# Interface mutations in a nanobody directed at a Cupin 2 conserved barrel domain-containing protein

The target was a Cupin 2 conserved barrel domain-containing protein from an unclassified Chloroflexota, possibly one domain of a longer chain. The binder was a nanobody of 114 residues, numbered sequentially along the chain shown. Complexes and binding effects alike were computed, by judging interfaces that a model had generated; nothing was measured, and real binding remains unknown.

Target sequence: MPGLMKKNLDAPDETMSYPDGSRAQMLALGESFVARSTLLPGWSWDTQVRRYGGGPSCPMTHREYVVSGRIRYVFDDGSEAEAQPGDHLLIPPGHRGAVIGGEPCVLLDW

Starting binder sequence: QVQLVESGGGLVQVGGSLRLSCVVSGSLFSPYLVGWYRQAPGKRREMVADIDRYDKINYAGSVKGRFTISRDNAKKTSYLQMNNVKPEDTGVYYCRLDTDYGYWGQGTQVTVSS

Computed backbone of the complex, before any changes:
Amino acid sequence: MPGLMKKNLDAPDETMSYPDGSRAQMLALGESFVARSTLLPGWSWDTQVRRYGGGPSCPMTHREYVVSGRIRYVFDDGSEAEAQPGDHLLIPPGHRGAVIGGEPCVLLDW
Amino acid sequence: QVQLVESGGGLVQVGGSLRLSCVVSGSLFSPYLVGWYRQAPGKRREMVADIDRYDKINYAGSVKGRFTISRDNAKKTSYLQMNNVKPEDTGVYYCRLDTDYGYWGQGTQVTVSS
């Protein structure tokens, strides 16, 4: 066995839950990680994070892939971008997300 | 329950060195930004250094070139190496794990004496 590590996001090492029932399921893989976020319609940083003690915007860089649904990002400088299934994103610090439309947004993040 | 425990604080002479550690339990570590902050009496808590999930590092201007932040994901630990310390480095040093909501340690005192 040449050092294979296998885990499945349906059996995550950790689940972060938001008040609306949205969640991020996360796995540690040696020094790395992978996460799958399932963000329900109406989810936003402002409604689910900031109002519950989080900061005004996310301070981290994210590398993301949109599996399904759509999401809008607003950045600290006021600029905006929308993302759709198939988009691969490098998101700078200072962003706030908001799910667009009536379907959940599913994201992969690593 | 997520816990962050800082250690390594104490009394250090001006120009000396000190290494702080922050051990995280009850949570994953590798997905998150970890930061060091400090608070002197009567002052606001200020960022000293942080290191993100991709090892990108930021320092406050007042410590750049003197302090080094690092992380060990296998040990769920962040280190802050403080070199050439100055009296203005005196304060309580706090570790923060950025999990959207954020978690803080209880802090470790650093006192720089001449």

In the starting model, CDR1 lay along one edge of the target. Binder L28 rested against target D13, E14 and M26 and held E14 through its backbone, while Y32 hydrogen-bonded to E14. P31 covered F33, and L33 covered M60. In CDR2, R53 formed a salt bridge with D109 and a hydrogen bond to H62, and Y54 lay among T61, R63 and W110. In CDR3, D100 bonded to Y18 beside M16, W45 and V49, D98 met P59, and Y101 reached V49, Y52 and the backbone of Q48. In the framework, N73 bonded to the backbone of E31, with D72 close to that residue's like charge.

## 1. L28H + L33I + T99L + Y101F

This mutant changed two CDR1 and two CDR3 residues. In the parent sequence, L28 touched D13, E14 and M26, L33 touched M60, T99 only grazed M16, and Y101 bonded to the backbone of Q48 while covering V49 and Y52.

Carrying these mutations, the binder was predicted to bind the target far less readily, and the parent sequence was retained. I33 and L99 both met M60, and F101 reached V49, Y52, G53 and G54 but lost the bond to Q48. H28 kept its backbone bond to E14 but lost M26, and the unchanged Y32 lost both E14 and M26. A polar histidine probably suited M26 less well than leucine, although the four mutations could not be separated.

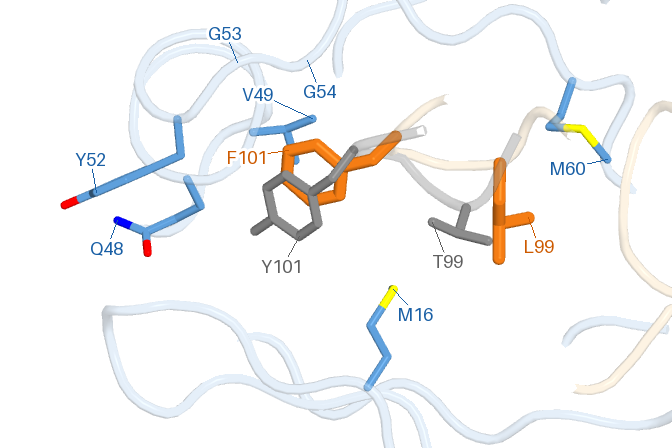
Close-up of Y101F and T99L near target residues M16, Q48, V49, Y52 and M60, with the old side chains gray, the new ones orange and the target's residues blue. These views use one predicted model apiece and draw its polar contacts as dashes; the text follows the consensus of the predictions, so the two can differ.

## 2. S27E + P31L + R53K + Y54W

Here S27, at the start of CDR1, had only grazed E14, and P31 covered F33. In CDR2, R53 bridged to D109, bonded to H62 and touched F33. Y54 touched T61, R63 and W110 and bonded to the backbones of R63 and W110.

Introduced into the binder, the four mutations gave a predicted affinity that was severely compromised, so the parent sequence stood. The model gave no trustworthy placement for the mutant, and its new contacts could not be read. Lysine preserved the positive charge at position 53, so loss of charge there was not the explanation; the cause stayed open.

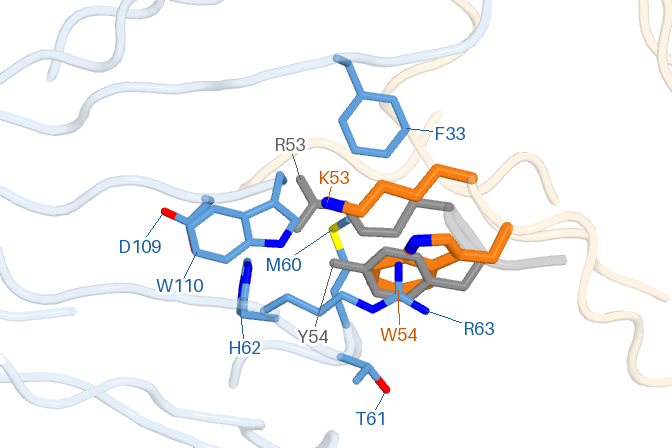
Close-up of Y54W and R53K, with target residues F33, H62, R63, D109 and W110.

## 3. L28M + Y54Q

This pair joined CDR1 to CDR2. L28 touched D13, E14 and M26 and held E14 through its backbone; Y54 lay against T61, R63 and W110, with side-chain bonds to the backbones of R63 and W110.

L28M + Y54Q / the target: unfavorable, as a computed effect, and the parent sequence was kept. M28 retained the backbone bond to E14 and exchanged D13 for A28. Q54 retained only R63, losing T61, W110 and both hydrogen bonds. The likelier weakness was therefore at position 54, where glutamine offered no aromatic ring, though the two mutations were not tested apart.

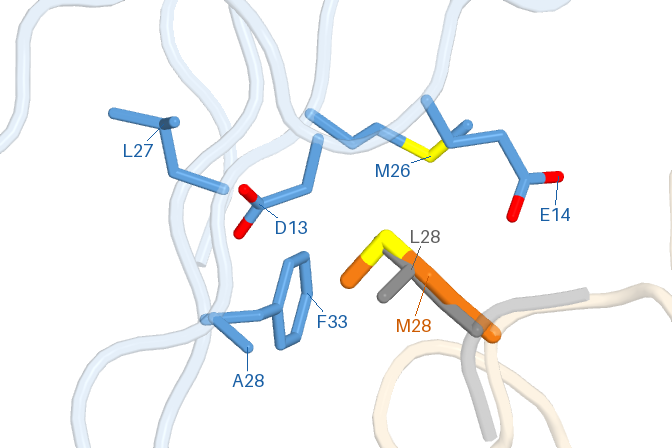
Close-up of L28M, with target residues D13, E14, M26, L27 and A28.

## 4. L33I + Y54D + D100G + Y101V

All three CDRs were altered. L33 touched M60, and Y54 held T61, R63 and W110. D100 bonded to Y18 and lay on M16, W45 and V49, while Y101 covered V49 and Y52 and bonded to the backbone of Q48.

With these mutations in place, the binder was expected to bind the target much less readily, and the parent sequence did not change. I33 added P59 to M60, and D54 formed a salt bridge with target R63. Binder R53, however, now sat close to the like charge of R63. G100 and V101 made only faint contacts. The smaller CDR3 side chains probably left much of that surface uncovered, a loss the new salt bridge did not offset.

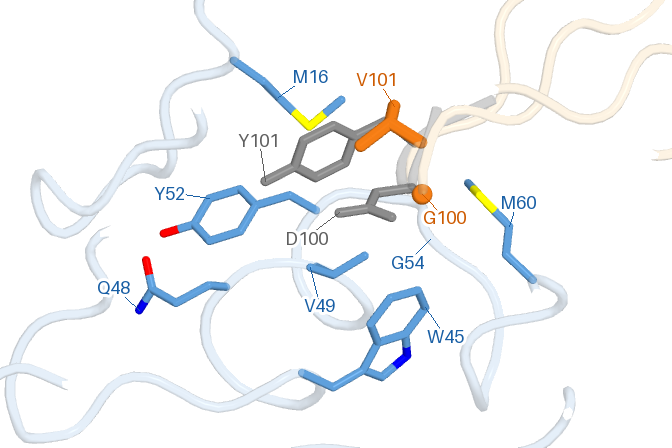
Close-up of D100G and Y101V, with target residues M16, W45, Q48, V49 and Y52.

## 5. D98T + D100S

Both mutations replaced acidic CDR3 residues. D98 touched P59; D100 touched M16, W45 and V49 and bonded to Y18.

Introduced into the binder, the pair gave a predicted affinity that was improved, and this mutant became the parent sequence. T98 still met P59. S100 kept M16, V49 and the bond to Y18 but gave up W45. Elsewhere, L33 gained P59, and D72 no longer sat near the like charge of E31. Evidently a negative charge was not needed at position 100 to bond to Y18; which mutation brought the gain was not resolved.

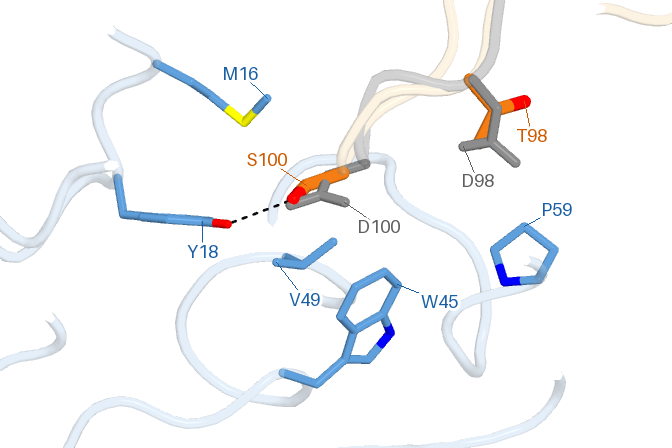
Close-up of D100S and D98T, with target residues M16, Y18, W45, V49 and P59.

## 6. L28I + P31L + T99Y

Two CDR1 mutations were combined with one in CDR3. L28 touched D13, E14 and M26 and held E14 through its backbone, P31 touched F33, and T99 only skimmed M16 and M60.

L28I + P31L + T99Y / the target: favorable, by prediction, and the mutant became the new parent sequence. I28 kept its earlier contacts and added L27 and A28, while L31 added M26 to F33. Y99 lay against M16, M26, M60, H62 and D109 and hydrogen-bonded to D109. A large aromatic residue with a hydroxyl probably served this mixed surface better than a small threonine, but all three positions gained contacts and could share the credit.

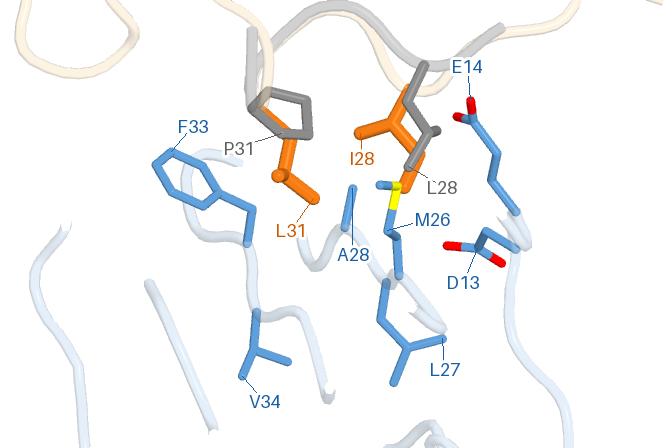
Close-up of L28I and P31L, with target residues D13, E14, M26, A28 and F33.

## 7. I28M + L33N + S100I + Y101G

In the parent sequence, I28 covered D13, E14, M26, L27 and A28 and held E14 through its backbone. L33 touched P59 and M60, and S100 bonded to Y18 beside W45 and V49. Y101 touched M16, Y18, Q48 and V49 and bonded to the backbone of Q48.

So altered, the binder was modelled as binding the target far less readily, and the parent sequence stayed in place. M28 preserved every contact of I28. N33 lost P59, I100 gained M16 but lost the hydrogen bond to Y18, and G101 held nothing steadily. Y99 also drew away from H62 and D109. The bare glycine was a probable weak point, since it has no side chain to cover the target, but it was not tested alone.

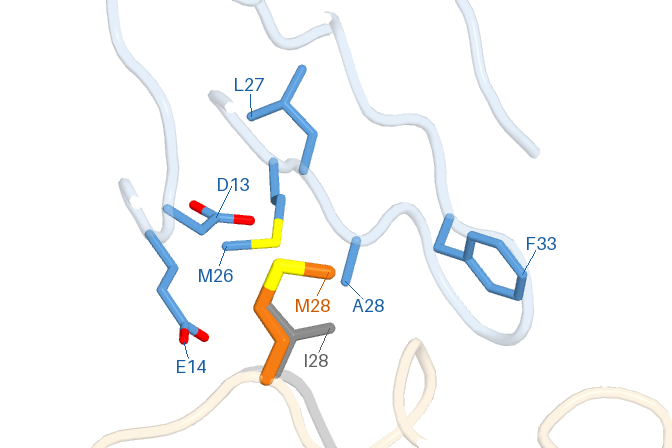
Close-up of I28M, with target residues D13, E14, M26, L27 and A28.

## 8. Y32V + Y54S + Y99I

One tyrosine was replaced in each CDR. Y32 touched and hydrogen-bonded to E14. Y54 lay against F33, T61, R63 and W110 and bonded to the backbone of W110. Y99 covered M16, M26, M60, H62 and D109, with a bond to D109.

Introduced into the binder, the three mutations gave a predicted affinity that was badly compromised, and the parent sequence was unchanged. No dependable placement emerged, so replacement contacts could not be described. All three mutations removed an aromatic ring, and valine and isoleucine also removed hydrogen-bonding ability; this may have loosened all three loops, but the model could not show it.

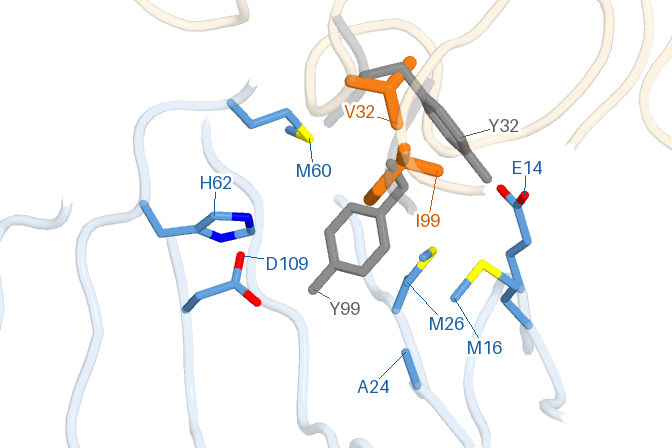
Close-up of Y99I and Y32V, the mutant laid onto the earlier design's pose, with target residues E14, M16, M26, M60 and D109.

## 9. I28V + Y99F + S100D

I28 covered D13, E14, M26, L27 and A28, Y99 spanned M16 to D109 with a hydrogen bond to D109, and S100 bonded to Y18 beside W45 and V49.

I28V + Y99F + S100D / the target: no appreciable effect, by prediction, and the parent sequence was kept. V28 gave up only its packing on E14, retaining the backbone bond. F99 held M16 and M26 but lost M60, H62, D109 and the hydrogen bond. D100 kept the contacts of S100, including the bond to Y18, and added M16. S30 also gained F33, and L31 gained V34. These small gains may have balanced the loss at position 99.

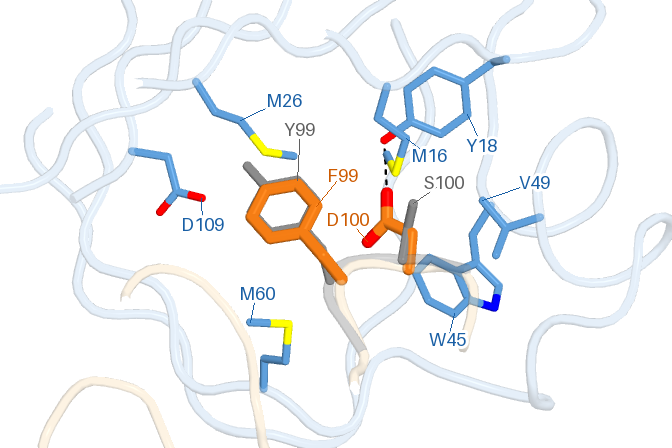
Close-up of Y99F and S100D, with target residues M16, Y18, M26, V49 and D109.

## 10. L31Y + S100L + Y101W

L31 touched M26 and F33 in CDR1. In CDR3, S100 bonded to Y18 and lay by W45 and V49, and Y101 covered M16, Y18, Q48 and V49 while bonding to the backbone of Q48.

With this trio, the binder was predicted to bind the target much less readily, and the parent sequence remained. Y31 kept its contacts and added A35. L100 gained M16 but lost W45 and the hydrogen bond to Y18. W101 left its former neighbors for G53 and the backbone of Y52. The bulkier tryptophan probably did not fit where tyrosine had lain, although S100L could also have contributed.

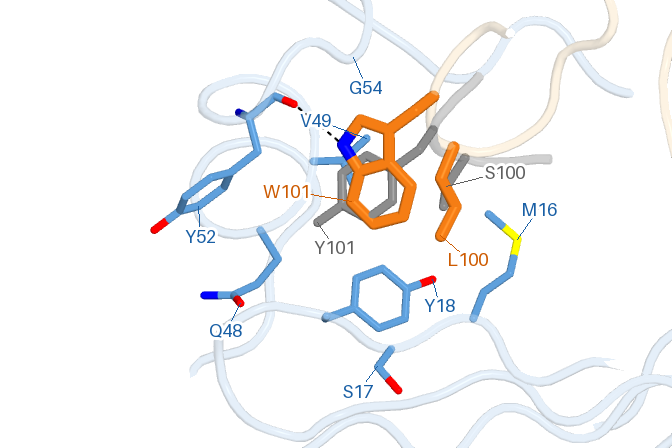
Close-up of Y101W and S100L, with target residues M16, Y18, Q48, V49 and Y52.

## 11. S30T + Y54F + Y99H

S30 barely met A28 and F33. Y54 touched F33, T61, R63 and W110 and bonded to the backbone of W110, and Y99 lay across M16, M26, M60, H62 and D109 with a bond to D109.

Introduced into the binder, these mutations gave a computed affinity that was strongly compromised, and the parent sequence was retained. T30 met F33. F54 kept T61 and R63 but lost F33, W110 and the hydrogen bond. H99 still bonded to D109 but otherwise touched only M16 and M60. S100 also lost W45 and V49. The smaller, more polar histidine probably covered M26 poorly; F54 may have added to the deficit.

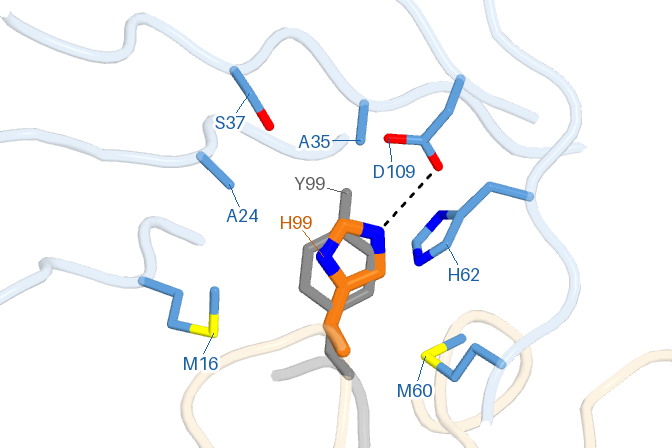
Close-up of Y99H, with target residues M16, A24, M60, H62 and D109.

## 12. Y54S + Y99F + Y101F

Y54 held F33, T61, R63 and W110, Y99 ran from M16 to D109 with its hydrogen bond to D109, and Y101 touched M16, Y18, Q48 and V49 and bonded to the backbone of Q48.

Y54S + Y99F + Y101F / the target: unfavorable, by prediction, and the parent sequence was not replaced. F99 lost the side-chain bond to D109 but covered a broad patch that included A24 and A35, and its backbone bonded to H62. F101 exchanged Q48 for Y52. S54 made no lasting contact. Since both phenylalanines remained well placed, the short serine was the likelier weakness, though not a proven one.

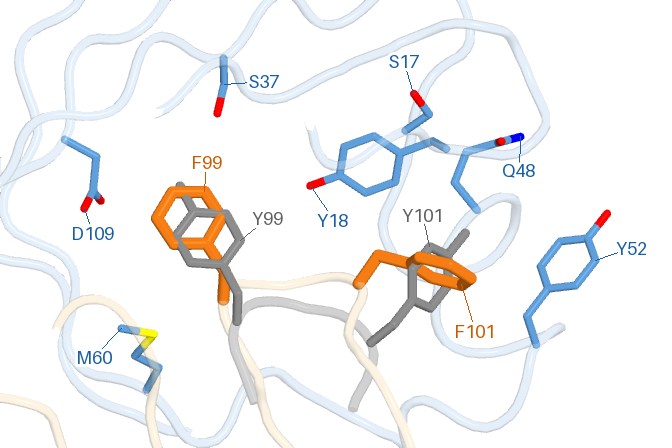
Close-up of Y99F and Y101F, with target residues Y18, Q48, Y52, M60 and D109.

## 13. I28L + S100D

I28 covered D13, E14, M26, L27 and A28 and held E14 through its backbone; S100 bonded to Y18 beside W45 and V49.

Bearing both mutations, the binder was expected to bind the target about as before, and the parent sequence was kept. L28 reproduced every contact of I28. D100 maintained the bond to Y18 and added M16, while Y99 lost its packing on D109. Leucine and isoleucine are similar in size and greasiness, which probably made them interchangeable here.

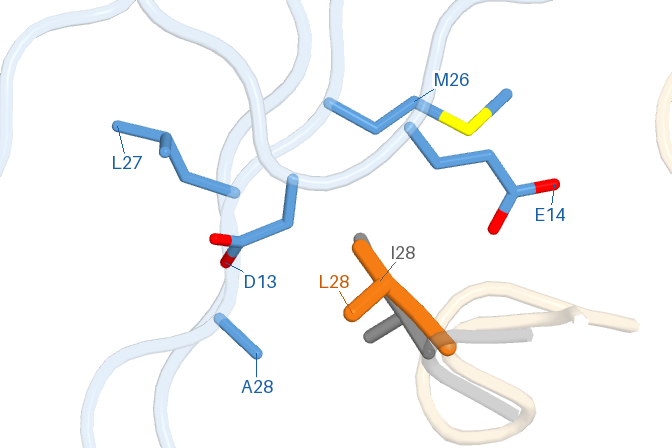
Close-up of I28L, with target residues D13, E14, M26, L27 and A28.

## 14. R53W + Y54F + Y99H + Y101F

R53 bridged to D109, bonded to H62 and touched F33 and M60. Its neighbor Y54 held F33, T61, R63 and W110. Y99 covered M16, M26, M60, H62 and D109, and Y101 covered M16, Y18, Q48 and V49.

Introduced into the binder, the set gave a predicted affinity that was heavily compromised, and the parent sequence stood. The mutant had no reliable modelled placement, so its contacts were unknown. Tryptophan cannot supply the positive charge that arginine offered to D109, a plausible but unisolated cause.

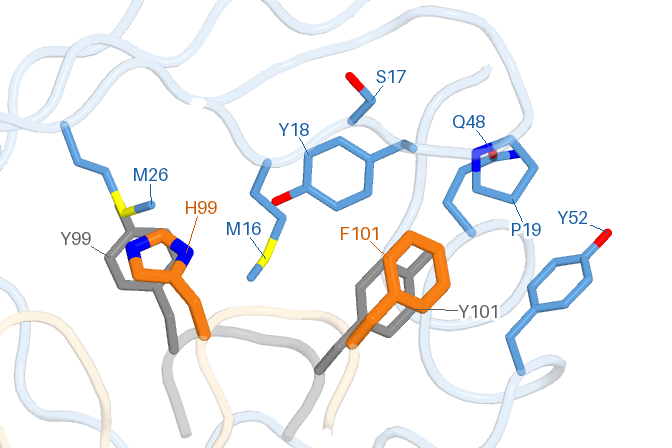
Close-up of Y101F and Y99H, with target residues M16, Y18, M26, Q48 and Y52.

## 15. S30V + L31I + Y101F + G102E

S30 barely met A28 and F33, and L31 lay on M26 and F33. Y101 touched M16, Y18, Q48 and V49 and bonded to the backbone of Q48, and G102, at the end of CDR3, had no lasting contact.

S30V + L31I + Y101F + G102E / the target: favorable, by prediction, and the mutant became the parent sequence. V30 settled on A28, E31 and F33, and I31 kept both its contacts. F101 kept M16, Y18 and V49 but lost Q48, and E102 only brushed G53, G54 and G55. R53 gained a bond to the backbone of T61, and N73 bonded to E31. The greasier valine probably suited A28 and F33 better than serine, but the gain belonged to the set.

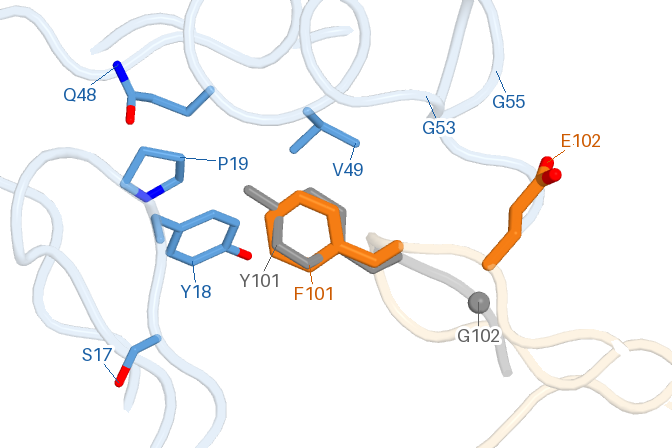
Close-up of Y101F and G102E, with target residues Y18, Q48, V49, G53 and G55.

## 16. Y32G + Y99H

Y32 touched and hydrogen-bonded to E14, while Y99 covered M16, M26, M60 and H62 and bonded to D109.

Carrying both mutations, the binder was predicted to bind the target far less readily, and the parent sequence was unchanged. G32 barely reached M60. H99 kept M16 and M60 but lost M26, H62 and the bond to D109. I28 also lost D13 and A28. A backbone bond from S27 to E14 did not make up the difference, probably because two large aromatic side chains had been lost together.

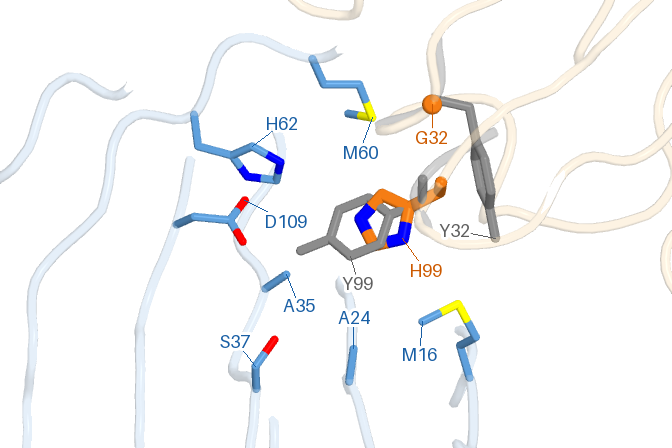
Close-up of Y99H and Y32G, with target residues M16, A24, M60, H62 and D109.

## The final design

The best design was the mutant from section 15. It differed from the start by L28I, S30V, P31I, D98T, T99Y, D100S, Y101F and G102E, and was predicted to bind far better than the start, with a confidently modelled interface.

Final binder sequence: QVQLVESGGGLVQVGGSLRLSCVVSGSIFVIYLVGWYRQAPGKRREMVADIDRYDKINYAGSVKGRFTISRDNAKKTSYLQMNNVKPEDTGVYYCRLTYSFEYWGQGTQVTVSS

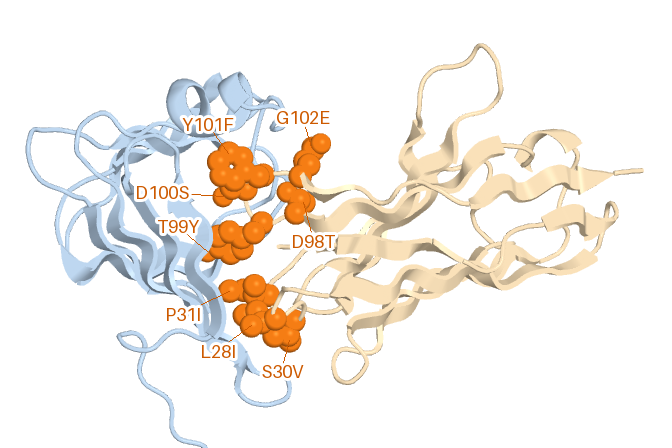
The whole final complex, with the target pale blue, the binder pale orange and the side chains that differ from the start shown as orange spheres.

## What this target wants from a binder

The predictions favored a greasy CDR1 edge against target M26, A28 and F33. At binder position 28, isoleucine, leucine and valine all served; methionine appeared only in weaker mutants, although its contacts looked sound, and histidine fared no better. Valine at position 30 and leucine or isoleucine at 31 belonged to improved sets. Y32 was best left to bond with E14, as glycine and valine both came in much weaker mutants. L33 was best kept: asparagine and isoleucine appeared only in weaker company, though isoleucine's contacts were good.

In CDR2, the predictions favored R53 facing D109 and H62, and Y54 among F33, T61, R63 and W110. Every replacement tried at either position, even lysine for R53 or phenylalanine for Y54, came in a weaker mutant, always with other mutations.

In CDR3, position 99 called for a large aromatic side chain. Tyrosine was favored, phenylalanine was tolerated in one set, and histidine, leucine and isoleucine came only in weaker ones. Position 100 suited a small polar or acidic residue that could bond to Y18; serine and aspartate were nearly equivalent, whereas glycine, leucine and isoleucine were linked to losses. Position 101 accepted tyrosine or phenylalanine beside M16, Y18 and V49, but glycine, valine and tryptophan lost most of that contact. T98 and E102 arrived in improved sets, with their own value unproven.

Above all, the predictions advised against stripping out the tyrosines at 32, 54 and 99, giving up the positive charge at 53, or placing side chains at 100 and 101 that were too small to cover the target or unable to keep its contacts.